# Side-chain swaps in a nanobody designed against NADH-quinone oxidoreductase

The target was NADH-quinone oxidoreductase from a Chloroflexota bacterium.

Target sequence: MDVAAVVQALQAAFPDCDVAARAVSIDDTFVTLPVGALRTAIELLHERFDLYHLSTITGIDTGEAVEILYHFWDRRGLTLRIVLPYDALHVASVTDLIPGAAFYEREIIEMLDVMVEGHPDPRPMLLPDDWDEGAPLRKQTEAV

Starting nanobody, numbered sequentially along the chain: EVQLVESGGGLVQAGGSLRLSCVASGITISGDTLAWYRQPPGNERDWVATIFLELTLYADSVKGRFTVSRDNAKNTLYLQMNSLEPEDTATYYCWDIWDRIWGQGTLVTVSS

Predicted structure:
């Protein structure tokens, strides 16, 4: 996979957006996209670059926003980075494009309280059934 | 403190050349997507050029005349501007797209 060509194609597909890339290592590049571009970007990766392997989805509450990271791999890593503001914690499911994403998406729902729209089975899977302390990976801003 | 500081602007006659520098402090810009924008007097900022690793992209109005480059050891972004025209008169800004940080700008004035 030619990472520079992938980044160029993503920037060209979304010219009105601030599509930003960072080479975080020799073998891993992150690309920030608006949430609305996520599904189109995945289709572009599939159709133009044969980049099908999603290794994982991870999430991070930065204290200013929730970041969702879609980690793709083909001899090098390409990660799509989505930044969700706290007043809009929602993203469309990608399970129709990548069926194996369903388990990773459930983790994001459960741990970060993100709405994954169109998810086939959004039930909790990691926390005990009687868990009542909110999403454990969200940063607490009023806990005094 | 995180800053991008542009320099190298000034007054130049049409057909002349200038080299702009953007020095970063408080962050490392290697591996980031970096851009130059310009704001003509009384107008909005216009995209000029983008660099990511070996990839460079240019606005049609500057293609073939301007060259963007980077020196990672100096944490510095450059814009080499050749064959300057009066229409290139603007305040030039560097932009780190990843960290969403603007420089303060450097004024370029091209006289006929």
């Amino acid at each position: 996979m030619d990472v520079a060509a992938v980044v160029q194609a993503l920037q060209a597909a979304f010219p009105d957006c601030d599509v930003a890339a960072r080479a975080v290592s020799i073998d891993d590049t992150f690309v920030t996209l608006p949430v609305g571009a996520l599904r189109t970007a995945i289709e572009l990766l599939h159709e133009r670059f044969d980049l099908y392997h999603l290794s994982t989805i991870t999430g991070i509450d930065t204290g200013e926003a929730v970041e969702i990271l879609y980690h793709f791999w083909d001899r090098r890593g390409l990660t799509l980075r989505i930044v969700l503001p706290y007043d809009a914690l929602h993203v469309a499911s990608v399970t129709d494009l990548i069926p194996g994403a369903a388990f990773y998406e459930r983790e994001i729902i459960e741990m970060l309280d993100v709405m994954v729209e169109g998810h086939p089975d959004p039930r909790p899977m990691l926390l005990p059934d009687d868990w009542d302390e909110g999403a454990p990976l969200r940063k607490q801003t009023e806990a005094v | 403190e995180v800053q991008l500081v542009e320099s190298g602007g000034g007054l130049v006659q049409a057909g002349g050349s200038l080299r702009l520098s953007c020095v970063a402090s408080g962050i490392t810009i290697s591996g980031d997507t970096l851009a130059w924008y310009r704001q003509p007097p009384g107008n909005e900022r216009d995209w000029v050029a983008t660099i990511f690793l070996e990839l460079t992209l240019y606005a049609d109005s500057v293609k073939g005349r301007f060259t963007v480059s980077r020196d990672n050891a100096k944490n510095t972004l450059y814009l080499q501007m050749n064959s300057l025209e009066p229409e290139d008169t603007a305040t030039y800004y560097c932009w780190d797209i990843w960290d969403r940080i603007w420089g303060q700008g450097t004024l370029v004035t091209v006289s006929s």

All structures and outcomes here were computed rather than measured, with each swap judged by comparing predicted interfaces.

## I97E

I97E, in the nanobody's CDR3, scored above the starting design and became the reference. The isoleucine had rested against the target's D18, in a loop, and A20, in the strand that follows. Glutamate kept only the A20 contact. A polar side chain may suit this spot better than a hydrocarbon, but an acid is an odd neighbor for an aspartate, and the contacts did not account for the gain.

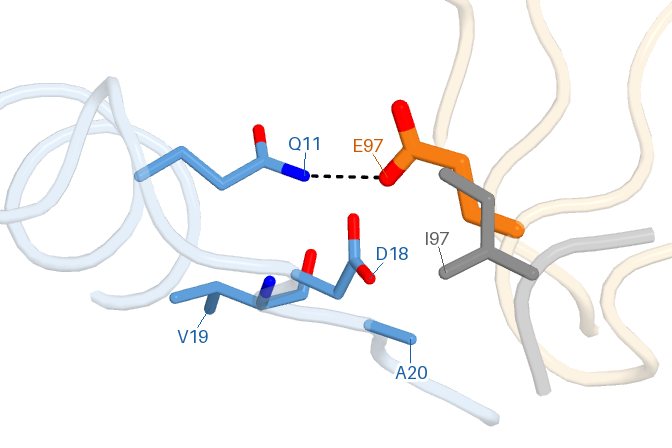
The I97E swap near target Q11, D18, V19 and A20, with the old side chain in gray, the new one in orange and target residues in blue. Here and below, any dashes link polar atoms that lie close in one sampled model; the text counts only contacts that most of the models share.

## T33K

The CDR1 swap T33K was computed to be unfavorable, and threonine stayed. T33 had held the target's A21 backbone through both its main chain and its side chain. Lysine gave up those hydrogen bonds and instead touched and hydrogen-bonded to Q11 on the target's helix. Elsewhere, nanobody L53 met target V3, while nanobody F52 lost target R22. A bond from a long, flexible side chain was probably poor compensation for a close grip on the strand.

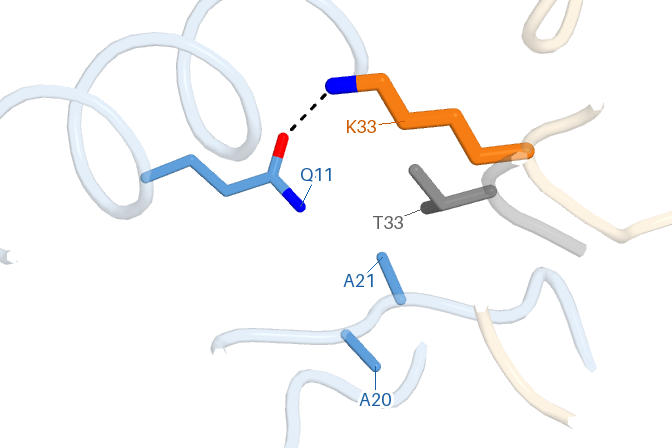
T33K, shown with target Q11, A20 and A21.

## D32F

D32F, also in CDR1, scored far below the reference. The aspartate had formed a salt bridge with R22 on the target strand, and with phenylalanine in its place the nanobody could not be positioned reliably. There were thus no new contacts to interpret, though an uncharged ring clearly cannot reproduce that ion pair.

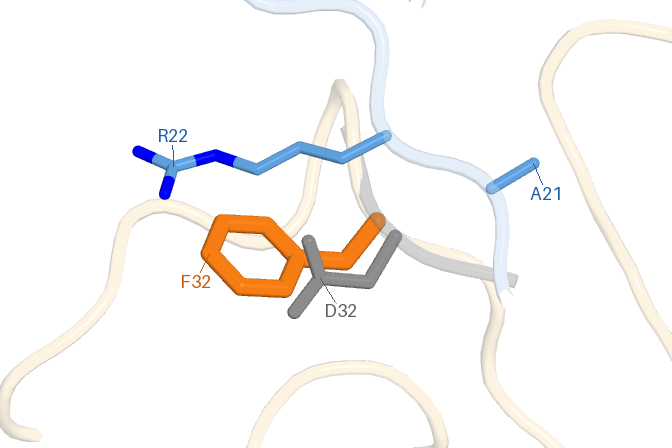
D32F beside target A21 and R22.

## D32E

Swapping the same aspartate for glutamate, D32E, was computed to be strongly unfavorable. The negative charge was still available to target R22, yet the predicted binding mode again became uncertain. Glutamate is longer by a methylene, so I would infer that this salt bridge depended on reach and geometry as well as charge. D32 was kept.

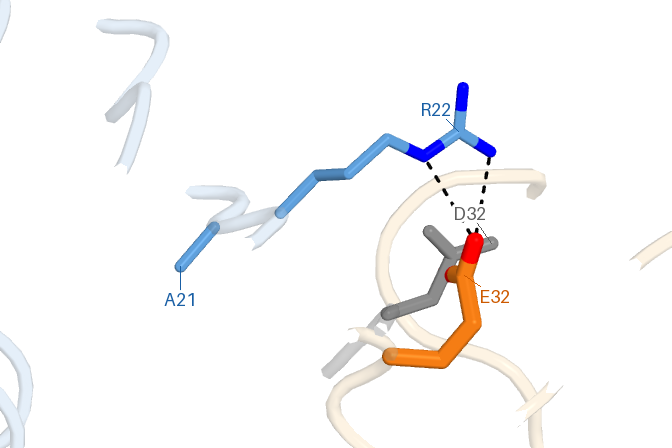
D32E beside target A21 and R22.

## F52Y

In CDR2, F52Y scored far below the reference. The phenylalanine had lain between the target's helix and strands, touching A4, V7, A21, R22, A23 and T29. Tyrosine yielded no dependable arrangement of the complex. Its hydroxyl may have found neither room nor a partner in this largely nonpolar patch, and burying an unpaired polar group is costly.

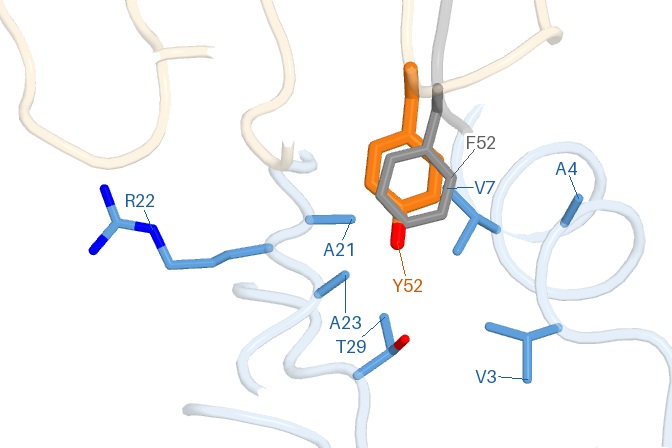
F52Y among target V3, A4, V7, A21, R22, A23 and T29.

## G31D

The design with G31D, in CDR1, scored below the reference and was dropped. Glycine had made a main-chain hydrogen bond with the backbone of target A23, and aspartate preserved it while adding nothing. The contacts therefore left the decline unexplained, although a larger, charged side chain may be awkward where the backbones approach so closely.

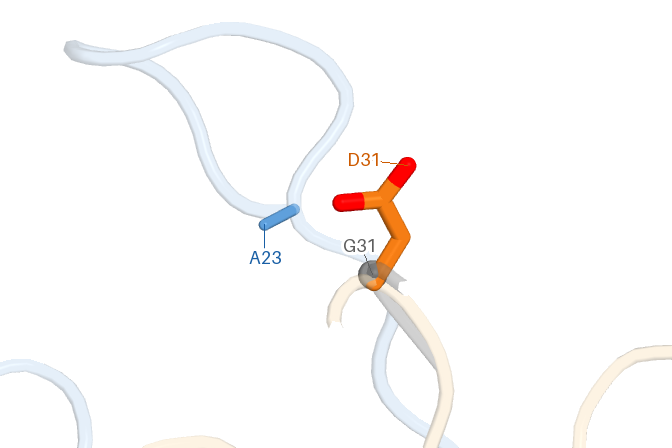
G31D next to target A23.

## L57F

L57F, in CDR2, was computed to be unfavorable. Leucine had leaned on Q8 of the target helix, and phenylalanine did the same. The larger ring found no additional partner, but nothing in the contacts showed why it fared worse. Leucine remained.

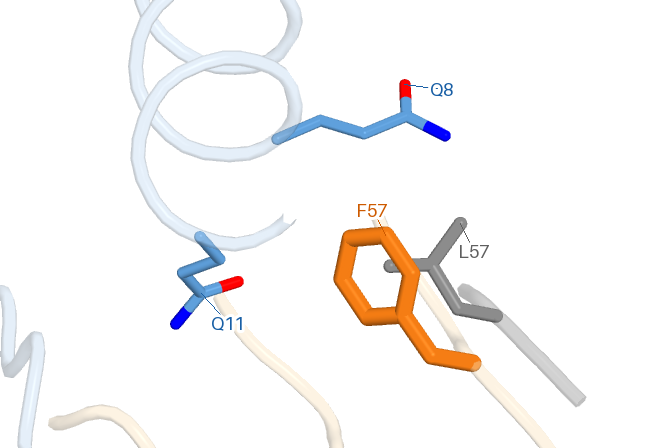
L57F with target Q8 and Q11.

## F52V

Replacing the CDR2 phenylalanine with valine, F52V, gave a design that scored far below the reference. Where F52 had spanned from target A4 and V7 across to A21, R22, A23 and T29, valine left the model without a trustworthy placement. It is nonpolar but short, and presumably could not fill the space between helix and strands.

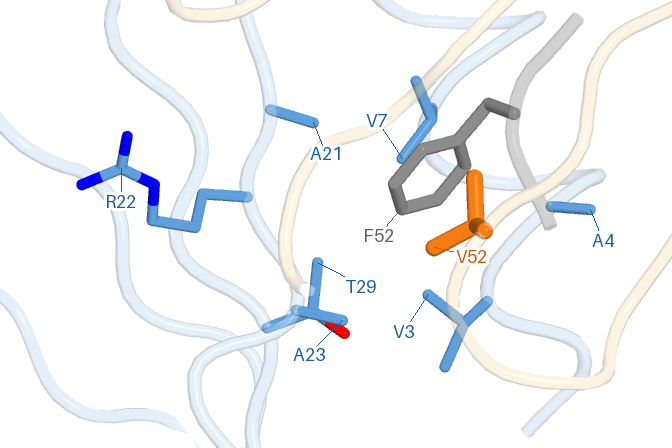
F52V among target V3, A4, V7, A21, R22, A23 and T29.

## G31S

G31S scored about level with the reference, so glycine was retained. Serine kept the backbone hydrogen bond to target A23 and also brushed against that residue. There was apparently room for a small neutral side chain here, though the extra contact brought no clear benefit.

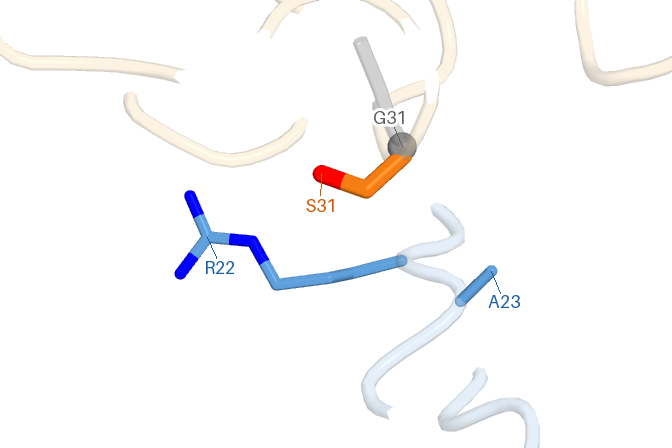
G31S near target R22 and A23.

## D99Y

The CDR3 swap D99Y was computed to be strongly unfavorable. Like nanobody D32, D99 had formed a salt bridge with target R22, and with tyrosine there the complex was no longer predicted with confidence. The arginine seemed to need acidic partners from both CDR1 and CDR3, although the bulk of the ring could also have contributed.

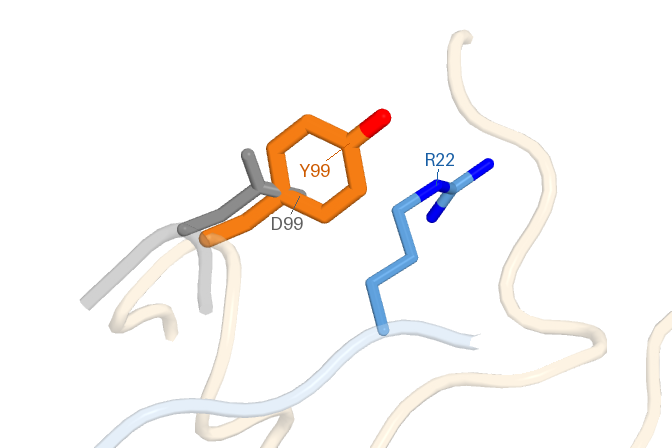
D99Y beside target R22.

## L55S

With L55S, in CDR2, the design scored above the reference and replaced it, carrying E97 along. Leucine had simply rested on target Q8. Serine hydrogen-bonded to that glutamine and touched target A4, which nanobody E54 now contacted too. A small hydroxyl side chain is a natural match for an amide, and it may have let the loop settle closer to the helix.

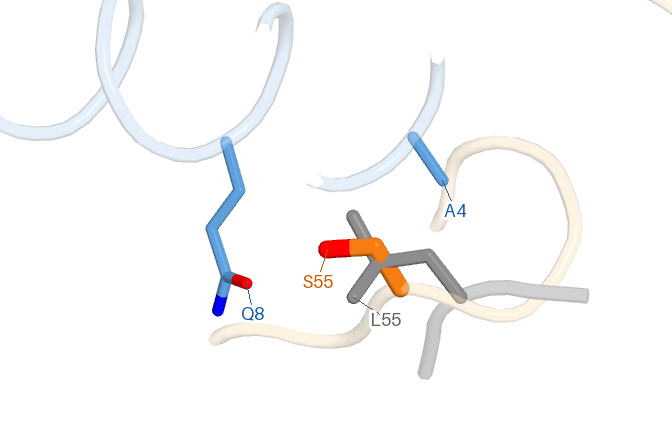
L55S with target A4 and Q8.

## F52W

F52W scored below the new reference and was not adopted. Tryptophan kept the contacts with target A4, V7, A21 and T29, added V3 and A23, and lost R22. Nanobody E54 lost its contact with A4, along with a potentially repulsive approach to target D2. The bigger ring could evidently be accommodated, but perhaps only by shifting the loop. Since it was tolerated better than tyrosine had been, size alone could not explain the preference for phenylalanine.

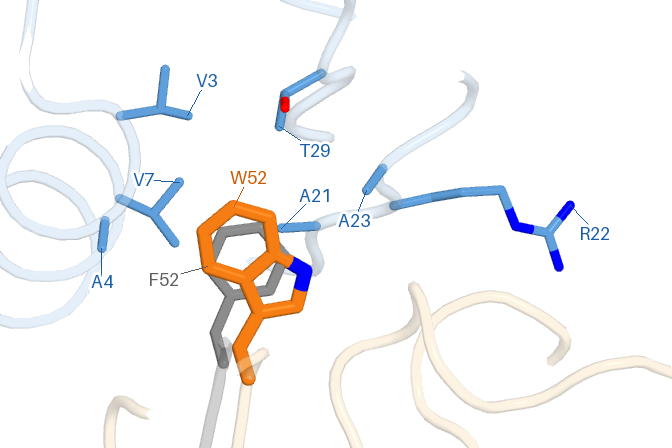
F52W among target V3, A4, V7, A21, R22, A23 and T29.

## E97S

Back in CDR3, E97S was computed to be favorable and became the reference, with S55 retained. In the preceding reference, E97 had touched target A20 while holding its negative charge close to target D18. Serine kept the A20 contact and hydrogen-bonded to D18. The nanobody's W95 also gained a hydrogen bond to D18, while its T33 bonded to target Q11 and its L57 came against that same residue. Exchanging a like charge for a small hydrogen-bond donor plausibly allowed a closer fit beyond the swapped position itself.

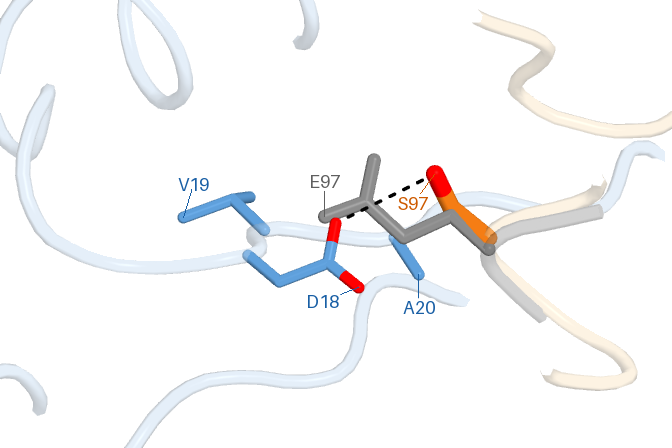
E97S near target D18, V19 and A20.

## F52V with S55 and S97

Made in this newer background, F52V again scored far below the reference. The ring's contacts with target A4, V7, A21, R22, A23 and T29 gave way to an uncertain binding mode. The two serines did not make up for the missing phenylalanine, which stayed.

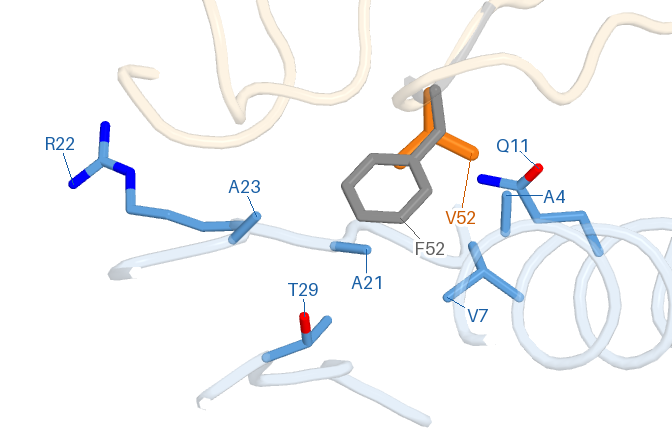
F52V laid onto the earlier design's pose, with target A4, V7, Q11, A21, R22, A23 and T29.

## G31W

G31W was computed to be strongly unfavorable. Tryptophan preserved glycine's backbone hydrogen bond to target A23 and added side-chain contact with it, but nanobody L57 lost touch with target Q11. That modest change hardly explained so large a drop. Taken with serine and aspartate, it suggested that position 31 became less tolerant as the side chain grew.

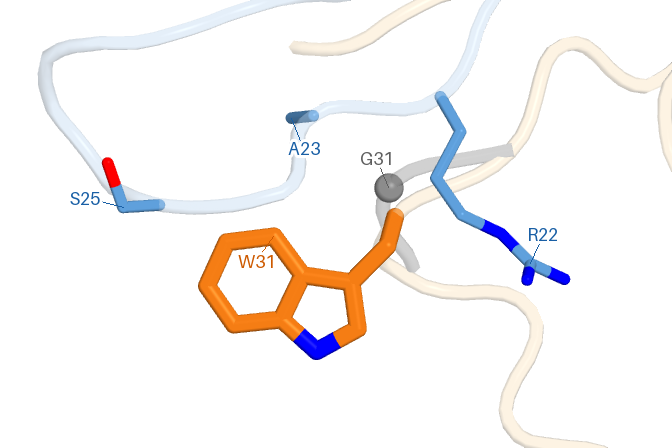
G31W near target R22, A23 and S25.

## The final design and what the target wants

The best design carried L55S and I97S, the latter reached by way of glutamate. It scored far above the start, and its interface was predicted with confidence.

Final nanobody: EVQLVESGGGLVQAGGSLRLSCVASGITISGDTLAWYRQPPGNERDWVATIFLESTLYADSVKGRFTVSRDNAKNTLYLQMNSLEPEDTATYYCWDSWDRIWGQGTLVTVSS

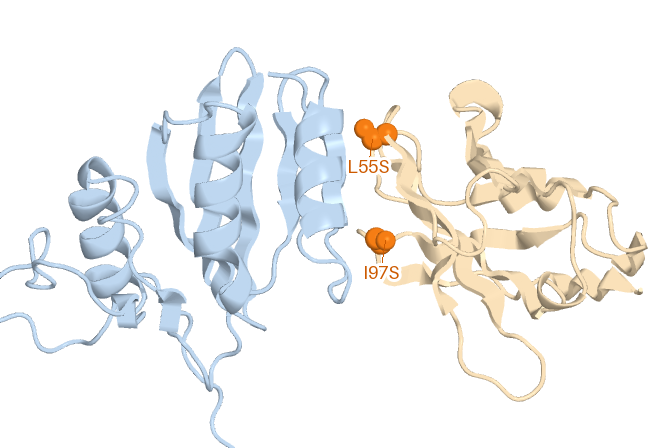
The whole final complex, with the target in pale blue, the nanobody in pale orange and side chains that differ from the start as orange spheres.

The predictions favored a binder anchored on the target's A20–A23 strand. Nanobody G31 and T33 hydrogen-bonded to its backbone, calling for glycine or serine at 31 and threonine at 33. Aspartates at 32 and 99 paired with target R22, and phenylalanine at 52 filled the mostly nonpolar patch between helix and strands. Nanobody W98 covered target A20, A21, R22, F30 and R81, but it was never swapped, so its importance was untested.

Around that core, the predictions favored small polar side chains at 55 and 97. S55 sat against target A4 and Q8, although its hydrogen bond to Q8 was absent from the final model, where the backbone of nanobody T56 made one. S97 joined nanobody W95 in hydrogen-bonding to target D18, which also formed a salt bridge with nanobody R100.

The predictions argued against replacing either aspartate, even with glutamate at 32, and against tyrosine, valine or tryptophan at 52. They also disfavored aspartate or bulk at 31, lysine at 33 and phenylalanine at 57. Next to target D18, a small hydrogen-bond donor was preferred to either an acid or isoleucine.